# Reviewing a nanobody against the DivIB POTRA domain

The nanobody covered a helical stretch, with neighbouring loop and strand residues, on the POTRA domain of cell division protein DivIB from Streptococcus pyogenes serotype M2. This surface mixed charged side chains with hydrophobic ones.

Target sequence: SKKKEFSVRGNHQTNLDELIKASKVKASDYWLTLLISPGQYERPILRTIPWVKSVHLSYHFPNHFLFNVIEF

Starting nanobody: QVQLVESGGGMVQPGGSLRLSCAASGFTSSTPFLSWVRRAPGKGPEWVSTIQLSDDSTSYADSVKGRFTISRDNAKNTLYLQMNSLKPEDTALYYCTARSVEDYGDGYEVTDYWGQGTQVTVSS

Modelled complex:
């Protein structure tokens, strides 16, 4: 119903816009895909941003998605 | 197995130049990029430069832009870092690193590989 909203936690060098762009998430993507297959958005980040050690995309009710990042 | 061996470090005066080499072997199509990372005495790791293996595009930390150049020789599996206009703050142990991103059905695994490092010391 509402548009997807994103935030980031744990970042120092990387900002939210860089993560969204690297993740290749689109406004047209189904919510369910982000919920049950977050890895397809995490892998492109790990393949393009070398100082990101790990990233986990998680859902927070009702329409919020969080990038939880660990940097080197 | 991924193996990374750095060489080319040494002592230079400010304003000098060095070229670091990294002999890299054992990486696969699961390796998206190679990087240089440095660690100054008493500090954590600092990313320096990355080259993407798919298209050879390069990126640099702000602190080294215009002074350092990353490159590679695909035929020899060698990664280079040309360091010019060196400053005392560039003093560090320089590591060659690689990342592997392996797909497993619904998931994936990330491994970061590090060489043993080569010391660069910039001092008068």
């Amino acid at each position: 119903s509402k548009k997807k909203e994103f935030s980031v936690r744990g970042n120092h060098q990387t900002n939210l816009d860089e993560l969204i762009k690297a993740s290749k998430v689109k406004a047209s993507d189904y919510w369910l895909t982000l919920l049950i297959s977050p890895g397809q958005y995490e892998r492109p980040i790990l393949r393009t941003i070398p100082w990101v050690k790990s990233v986990h995309l998680s859902y927070h009710f009702p329409n919020h998605f969080l990038f939880n990042v660990i940097e080197f | 197995q991924v193996q990374l061996v750095e060489s080319g470090g040494g002592m230079v005066q400010p304003g000098g130049s060095l070229r670091l080499s990294c002999a890299a072997s054992g990486f696969t199509s699961s390796t998206p990029f190679l990087s240089w990372v440095r660690r100054a005495p008493g500090k954590g790791p600092e990313w320096v430069s990355t080259i993407q293996l798919s298209d050879d595009s390069t990126s640099y930390a702000d602190s080294v832009k215009g002074r350092f150049t990353i490159s590679r020789d695909n035929a020899k599996n060698t990664l280079y870092l040309q360091m010019n206009s060196l400053k005392p703050e560039d003093t560090a142990l320089y590591y060659c690193t690689a990342r592997s991103v392996e797909d497993y059905g619904d998931g994936y695994e990330v491994t970061d590989y590090w060489g043993q490092g080569t010391q660069v010391t910039v001092s008068s």

Numbering runs sequentially along each chain and follows no antibody scheme. The target's helix carried E42, R43, L46 and R47, while its P50, W51 and F72 lay in loops. All structures and outcomes here came from computational prediction, and none was measured in a laboratory.

## Round 1

The CDR1 edit P32Y made the modelled interaction slightly stronger than in the starting design. Proline had rested against target R47; tyrosine kept that contact and added a hydrogen bond. Binder V101 reached target L46 but lost its backbone bond to R47, a trade that may have limited the gain. This design became the current lead.

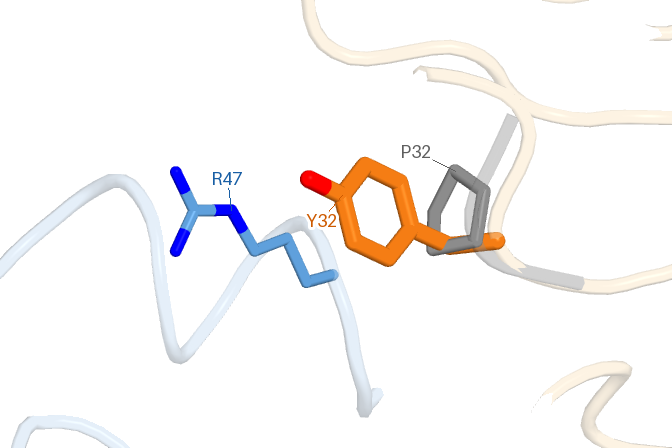
P32Y beside target R47, with the old side chain gray, the new one orange and target residues blue. Dashes in these pictures mark polar contacts in a single prediction; the description keeps to bonds found in a majority of the models.

## Round 2

With Y32K, the modelled interaction got weaker. Lysine still touched target R47 but replaced the hydrogen bond with a close approach of like charges. Repulsion probably outweighed new bonds from binder G105 and D106 to target R43 and S37. Tyrosine stayed.

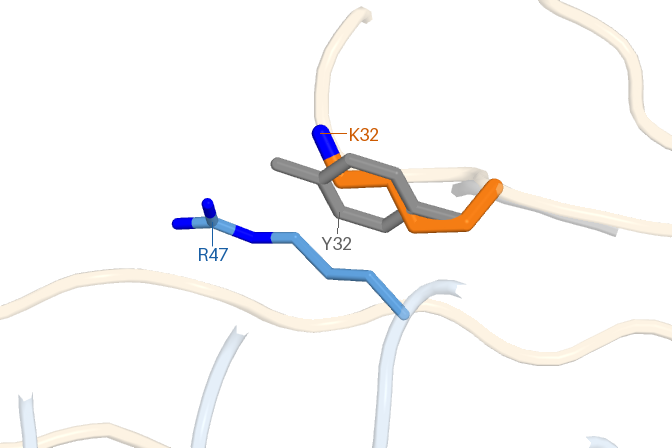
Y32K next to target R47.

## Round 3

Combining Y32W with the CDR3 edits R99F and V101D left the modelled interaction far weaker, and all were discarded. Binder Y32 had bonded to target R47, R99 to the backbone of target L46 and V52, and V101 had touched L46 and R47. The variant could not be placed reliably, so its contacts offered no explanation.

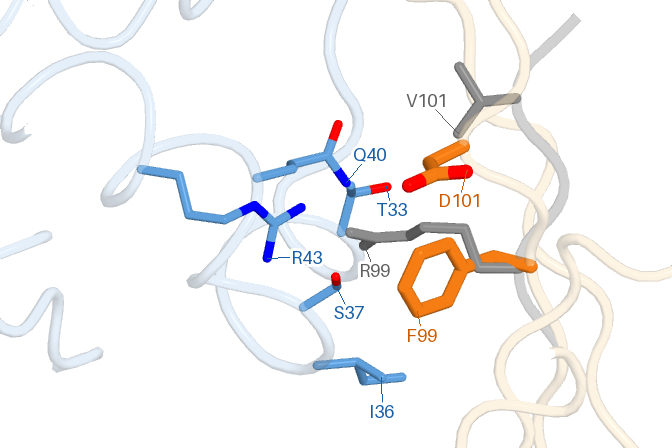
R99F and V101D near target I36, S37, Q40 and R43, with the old binder overlaid on the new pose.

## Round 4

Q52Y in CDR2, with D103Q and G107D in CDR3, strengthened the modelled interaction. Tyrosine kept glutamine's hydrogen bond to the backbone of target T48 and added packing there. Binder Q103 replaced salt bridges to target R43 and R47 with hydrogen bonds, while position 107 still only grazed R43. Binder D106 also gained a backbone bond to R43, and W114 met target F72. The added packing plausibly helped, though no edit was isolated. All three entered the current lead.

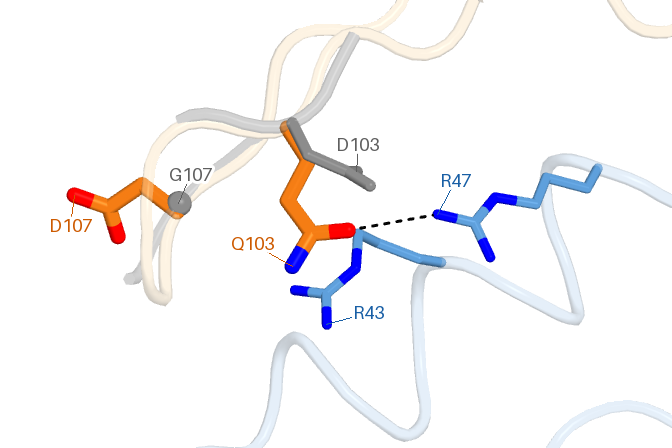
D103Q and G107D with target R43 and R47.

## Round 5

V101A left the modelled interaction essentially unchanged. The shorter side chain lost valine's hold on target L46 and R47, and binder Y32 and Q103 lost hydrogen bonds. New packing, from binder R99 onto target L46 and from the framework onto target F72, may have compensated. The current lead kept valine.

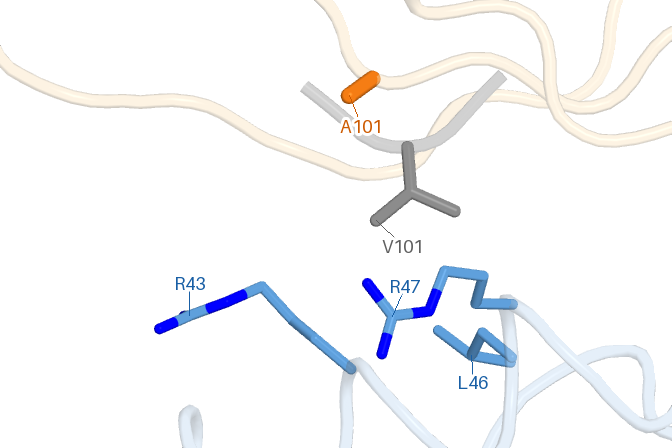
V101A beside target R43, L46 and R47.

## Round 6

The modelled interaction became far weaker with Y32R and the CDR3 edit D112W. Tryptophan lay against target K53 and F72, where aspartate had only brushed F72. Arginine, however, brought positive charge up to target R47, and binder Q103 lost its hydrogen bonds. The parallel with Y32K suggested repulsion, although tryptophan could also have contributed. Neither edit was kept.

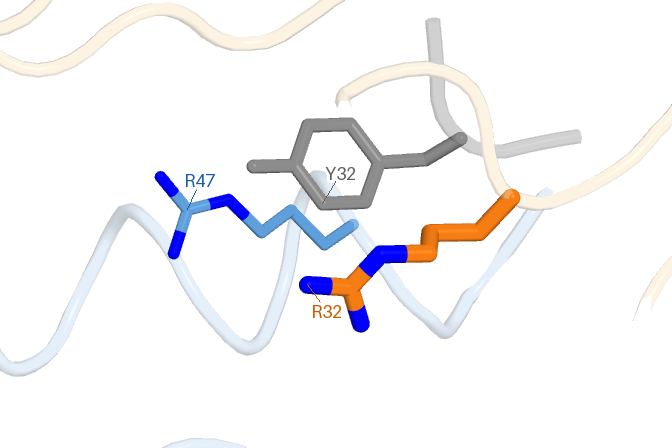
Y32R next to target R47.

## Round 7

Y32D and the CDR2 edit T50M together weakened the modelled interaction and were dropped. Aspartate formed a salt bridge with target R47, while binder Q103 lost its bond to that arginine. Methionine touched target P50, as threonine had. Charge pairing may have been a poor substitute for the aromatic ring, or methionine may have fitted less well.

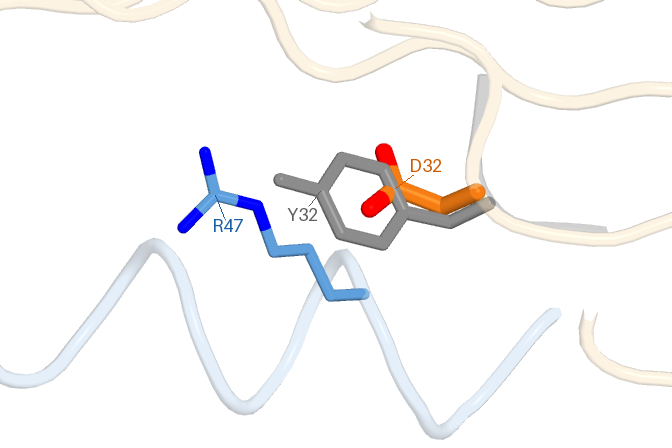
Y32D next to target R47.

## Round 8

S35M in CDR1, with R99I and Y108R in CDR3, gave a far weaker modelled interaction. Binder S35 had scarcely reached target P50, but R99 had bonded to the target backbone, and Y108 had lain along target G39, E42, R43 and L46. Losing those larger roles was the likelier cause, though no dependable pose emerged to show it. The current lead stood.

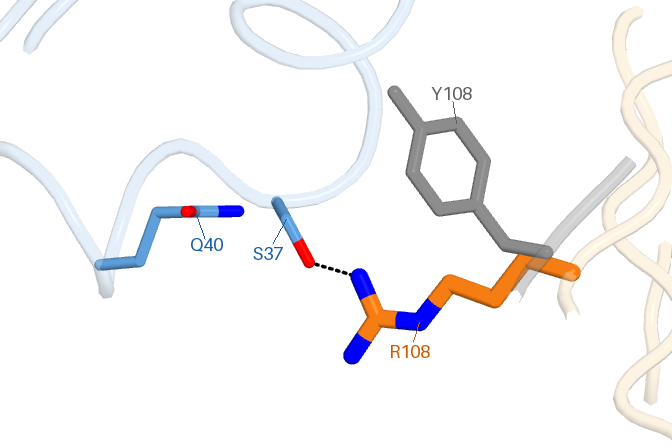
Y108R near target S37 and Q40, with the old binder overlaid on the new pose.

## Round 9

A slightly stronger modelled interaction followed T31V in CDR1 and V101I. Binder position 31 made no consistent target contact before or after. Isoleucine covered target L46 and R47 as valine had, perhaps filling the space better. Binder D106 gained packing against target G39, while Y32 lost its bond to target R47. The contacts did not settle which edit helped, and both joined the current lead.

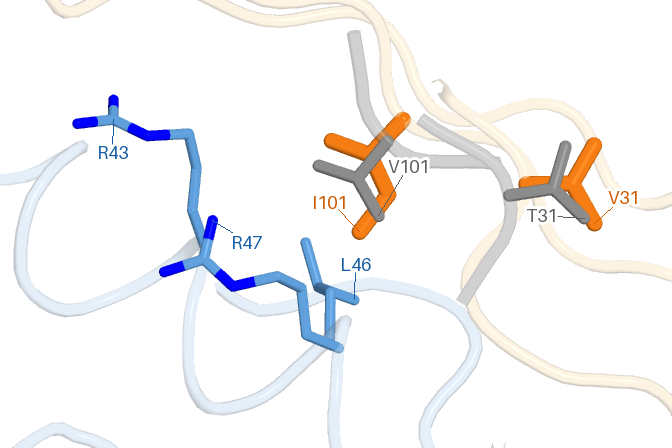
V101I and T31V with target R43, L46 and R47.

## Round 10

F33D in CDR1, T50Y and R99F made the modelled interaction far weaker, and none was retained. Binder F33 had packed against target R47 and P50, and T50 against P50. The edits removed a hydrophobic ring, added bulk nearby and took away R99's hydrogen-bond donors. With the new placement uncertain, any of these could have been responsible.

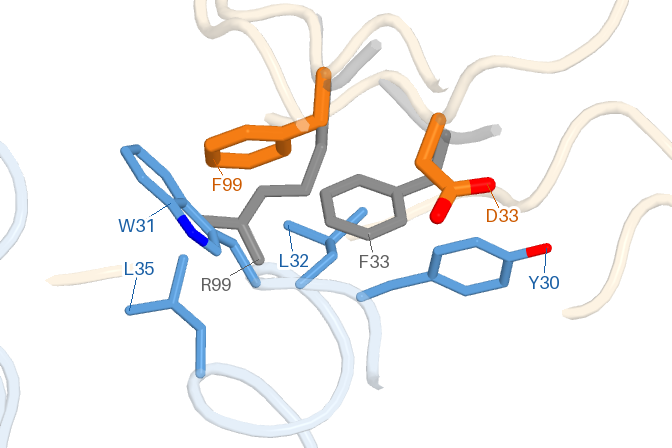
R99F and F33D near target Y30, W31, L32 and L35, with the old binder overlaid on the new pose.

## Round 11

After Y52N and I101V, the modelled interaction was far weaker. Asparagine lost both the packing and the backbone bond that tyrosine had made with target T48, whereas valine still covered target L46 and R47. That pointed to the short reach of binder N52 as the likelier problem. Both edits were set aside.

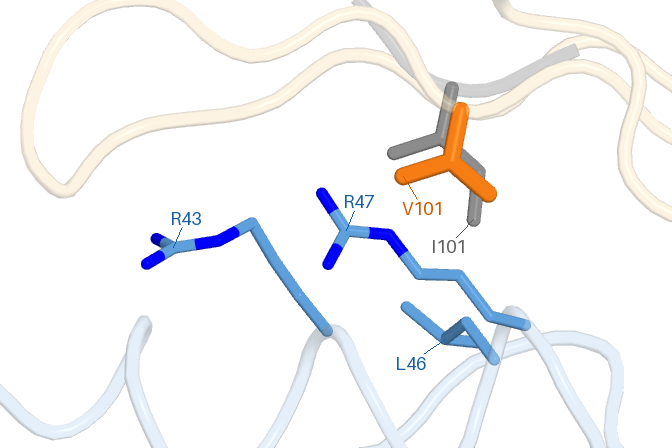
I101V beside target R43, L46 and R47.

## Round 12

Y32D, Y108M and D112Y greatly weakened the modelled interaction, leaving the current lead in place. Binder Y32 had touched target R47, and D112 had only skimmed target F72. Binder Y108 had combined broad packing with hydrogen bonds to target E42 and the V55 backbone, which methionine was ill suited to reproduce. No trustworthy pose was available to separate the effects.

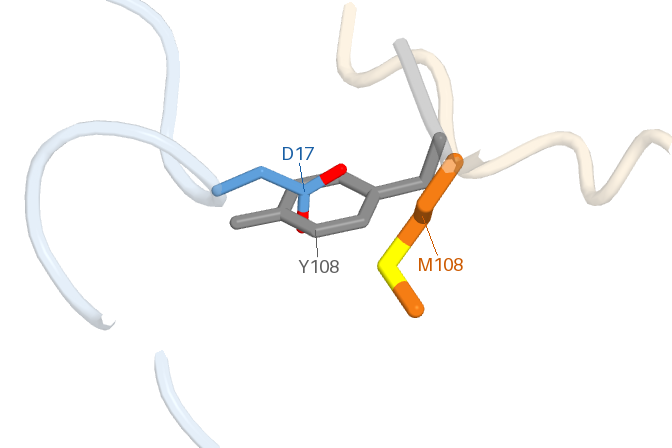
Y108M near target D17, with the old binder overlaid on the new pose.

## Round 13

The modelled interaction got weaker with Y32D, Y52F and I101V, so none went forward. Aspartate added a salt bridge to target R47, and valine kept its packing while gaining a backbone bond there. Phenylalanine touched target T48 and P50 but, lacking a hydroxyl, lost the bond to T48. That loss, and binder D106's release of target G39, may have outweighed the gains.

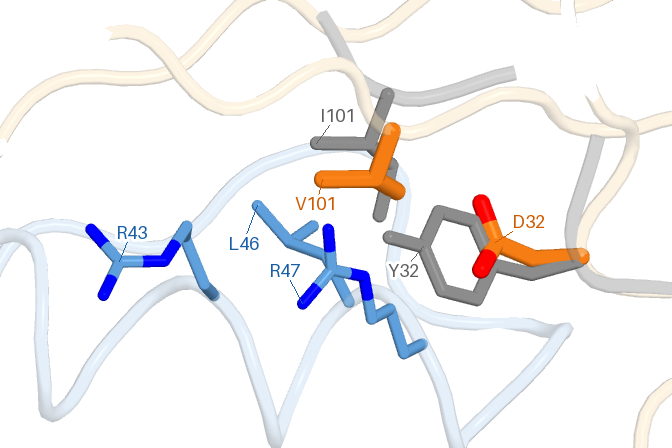
I101V and Y32D with target R43, L46 and R47.

## Round 14

Together, Y32E, Y52F and Q103D produced a weaker modelled interaction. Binder E32 formed a salt bridge with target R47, and D103 with target R43. Yet binder F52 again lacked the bond to target T48, and D106 lost contacts with target S37 and G39. Matching the arginines' charge apparently could not make up the difference, and the edits were dropped.

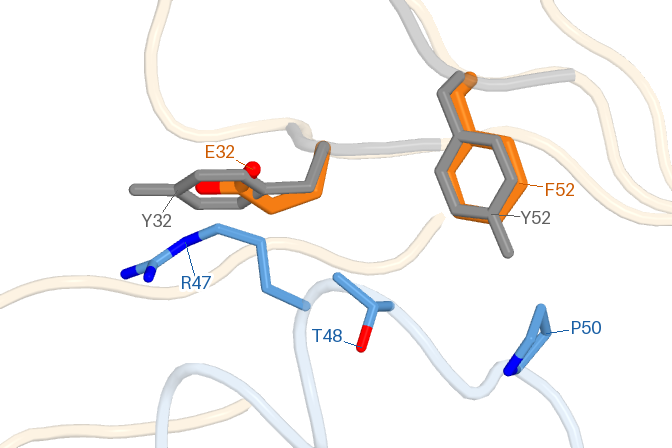
Y52F and Y32E with target R47, T48 and P50.

## Round 15

F33L, Y52F and the CDR3 edit D106Y left the modelled interaction far weaker. Leucine held target P50 but lost R47, and phenylalanine gave up the bond to target T48. Binder D106 had engaged target S37, G39 and Q40 and formed a salt bridge with R43; tyrosine hardly reached R43. Losing this network probably added to the other costs. The current lead remained.

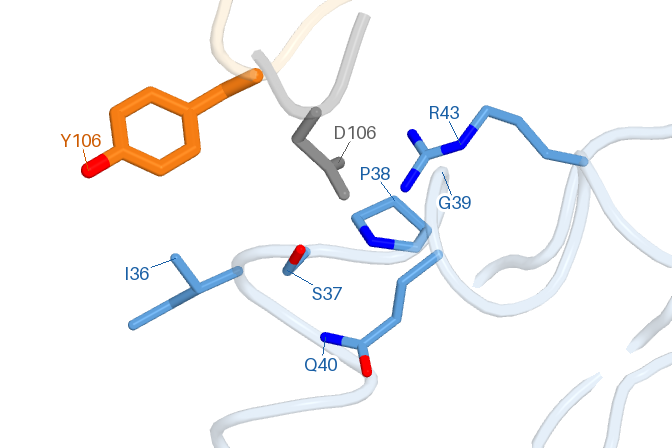
D106Y beside target S37, G39, Q40 and R43.

## Round 16

With I101V and Q103D, the modelled interaction held about level. Valine preserved the packing against target L46 and R47, and aspartate replaced glutamine's bond to target R43 with salt bridges to R43 and R47. Binder D106 lost contacts with target S37 and G39, possibly cancelling the benefit. Neither edit was adopted.

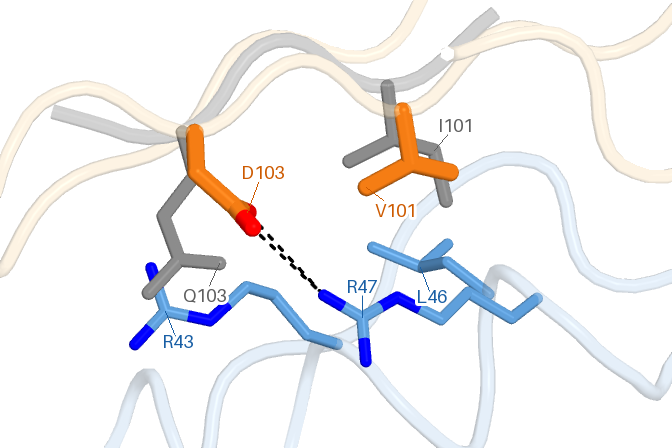
I101V and Q103D with target R43, L46 and R47.

## Round 17

R99L alone made the modelled interaction far weaker and was rejected. Arginine had donated hydrogen bonds to the backbone of target L46 and V52, which leucine's side chain could not do, and the variant found no reliable placement. This isolated edit suggested that binder R99 was an anchor, consistent with every combination that had replaced it.

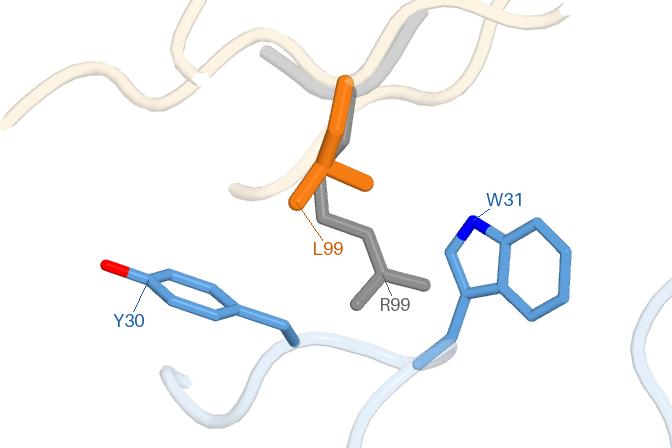
R99L near target Y30 and W31, with the old binder overlaid on the new pose.

## The resulting design

The best design came from round 9 and carried T31V, P32Y, Q52Y, V101I, D103Q and G107D. Its modelled interaction was far stronger than the starting nanobody's, and its interface was predicted with confidence.

Final sequence: QVQLVESGGGMVQPGGSLRLSCAASGFTSSVYFLSWVRRAPGKGPEWVSTIYLSDDSTSYADSVKGRFTISRDNAKNTLYLQMNSLKPEDTALYYCTARSIEQYGDDYEVTDYWGQGTQVTVSS

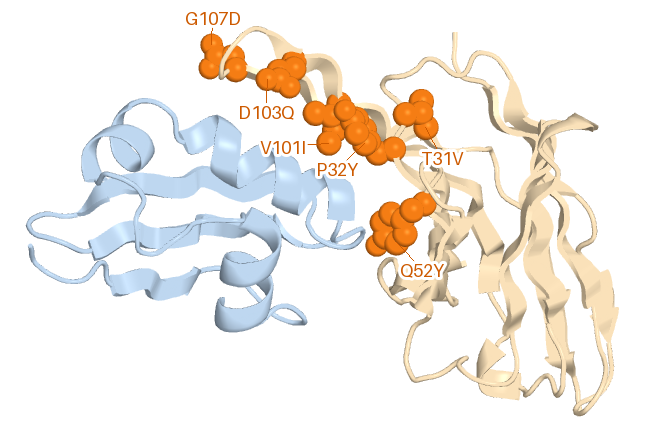
The whole final complex, with the target pale blue, the binder pale orange and side chains that differ from the start as orange spheres.

## What the predictions favored

The predictions favored a binder that hydrogen-bonded to the target's backbone and packed around its arginines. Arginine at binder position 99 had the clearest support, since every design with a hydrophobic replacement fared far worse. Tyrosine was preferred at binder 52, offering both ring and hydroxyl to target T48, and at binder 108, along the helix. Aspartate suited binder 106, beside target G39 and R43. Those three preferences rested on combined edits.

Binder F33, W47 and T50 covered target P50, with V110 on target L46 and W114 on target F72, though none was tested alone. Binder positions 101 and 103 looked more tolerant, accepting isoleucine, valine or alanine at the first and glutamine or aspartate at the second.

At binder 32, the predictions favored tyrosine and argued against positive charge beside target R47. Acidic residues there, always tried with other edits, never produced an improved design. The trade to avoid was giving up aromatic packing or backbone hydrogen bonds for an extra salt bridge.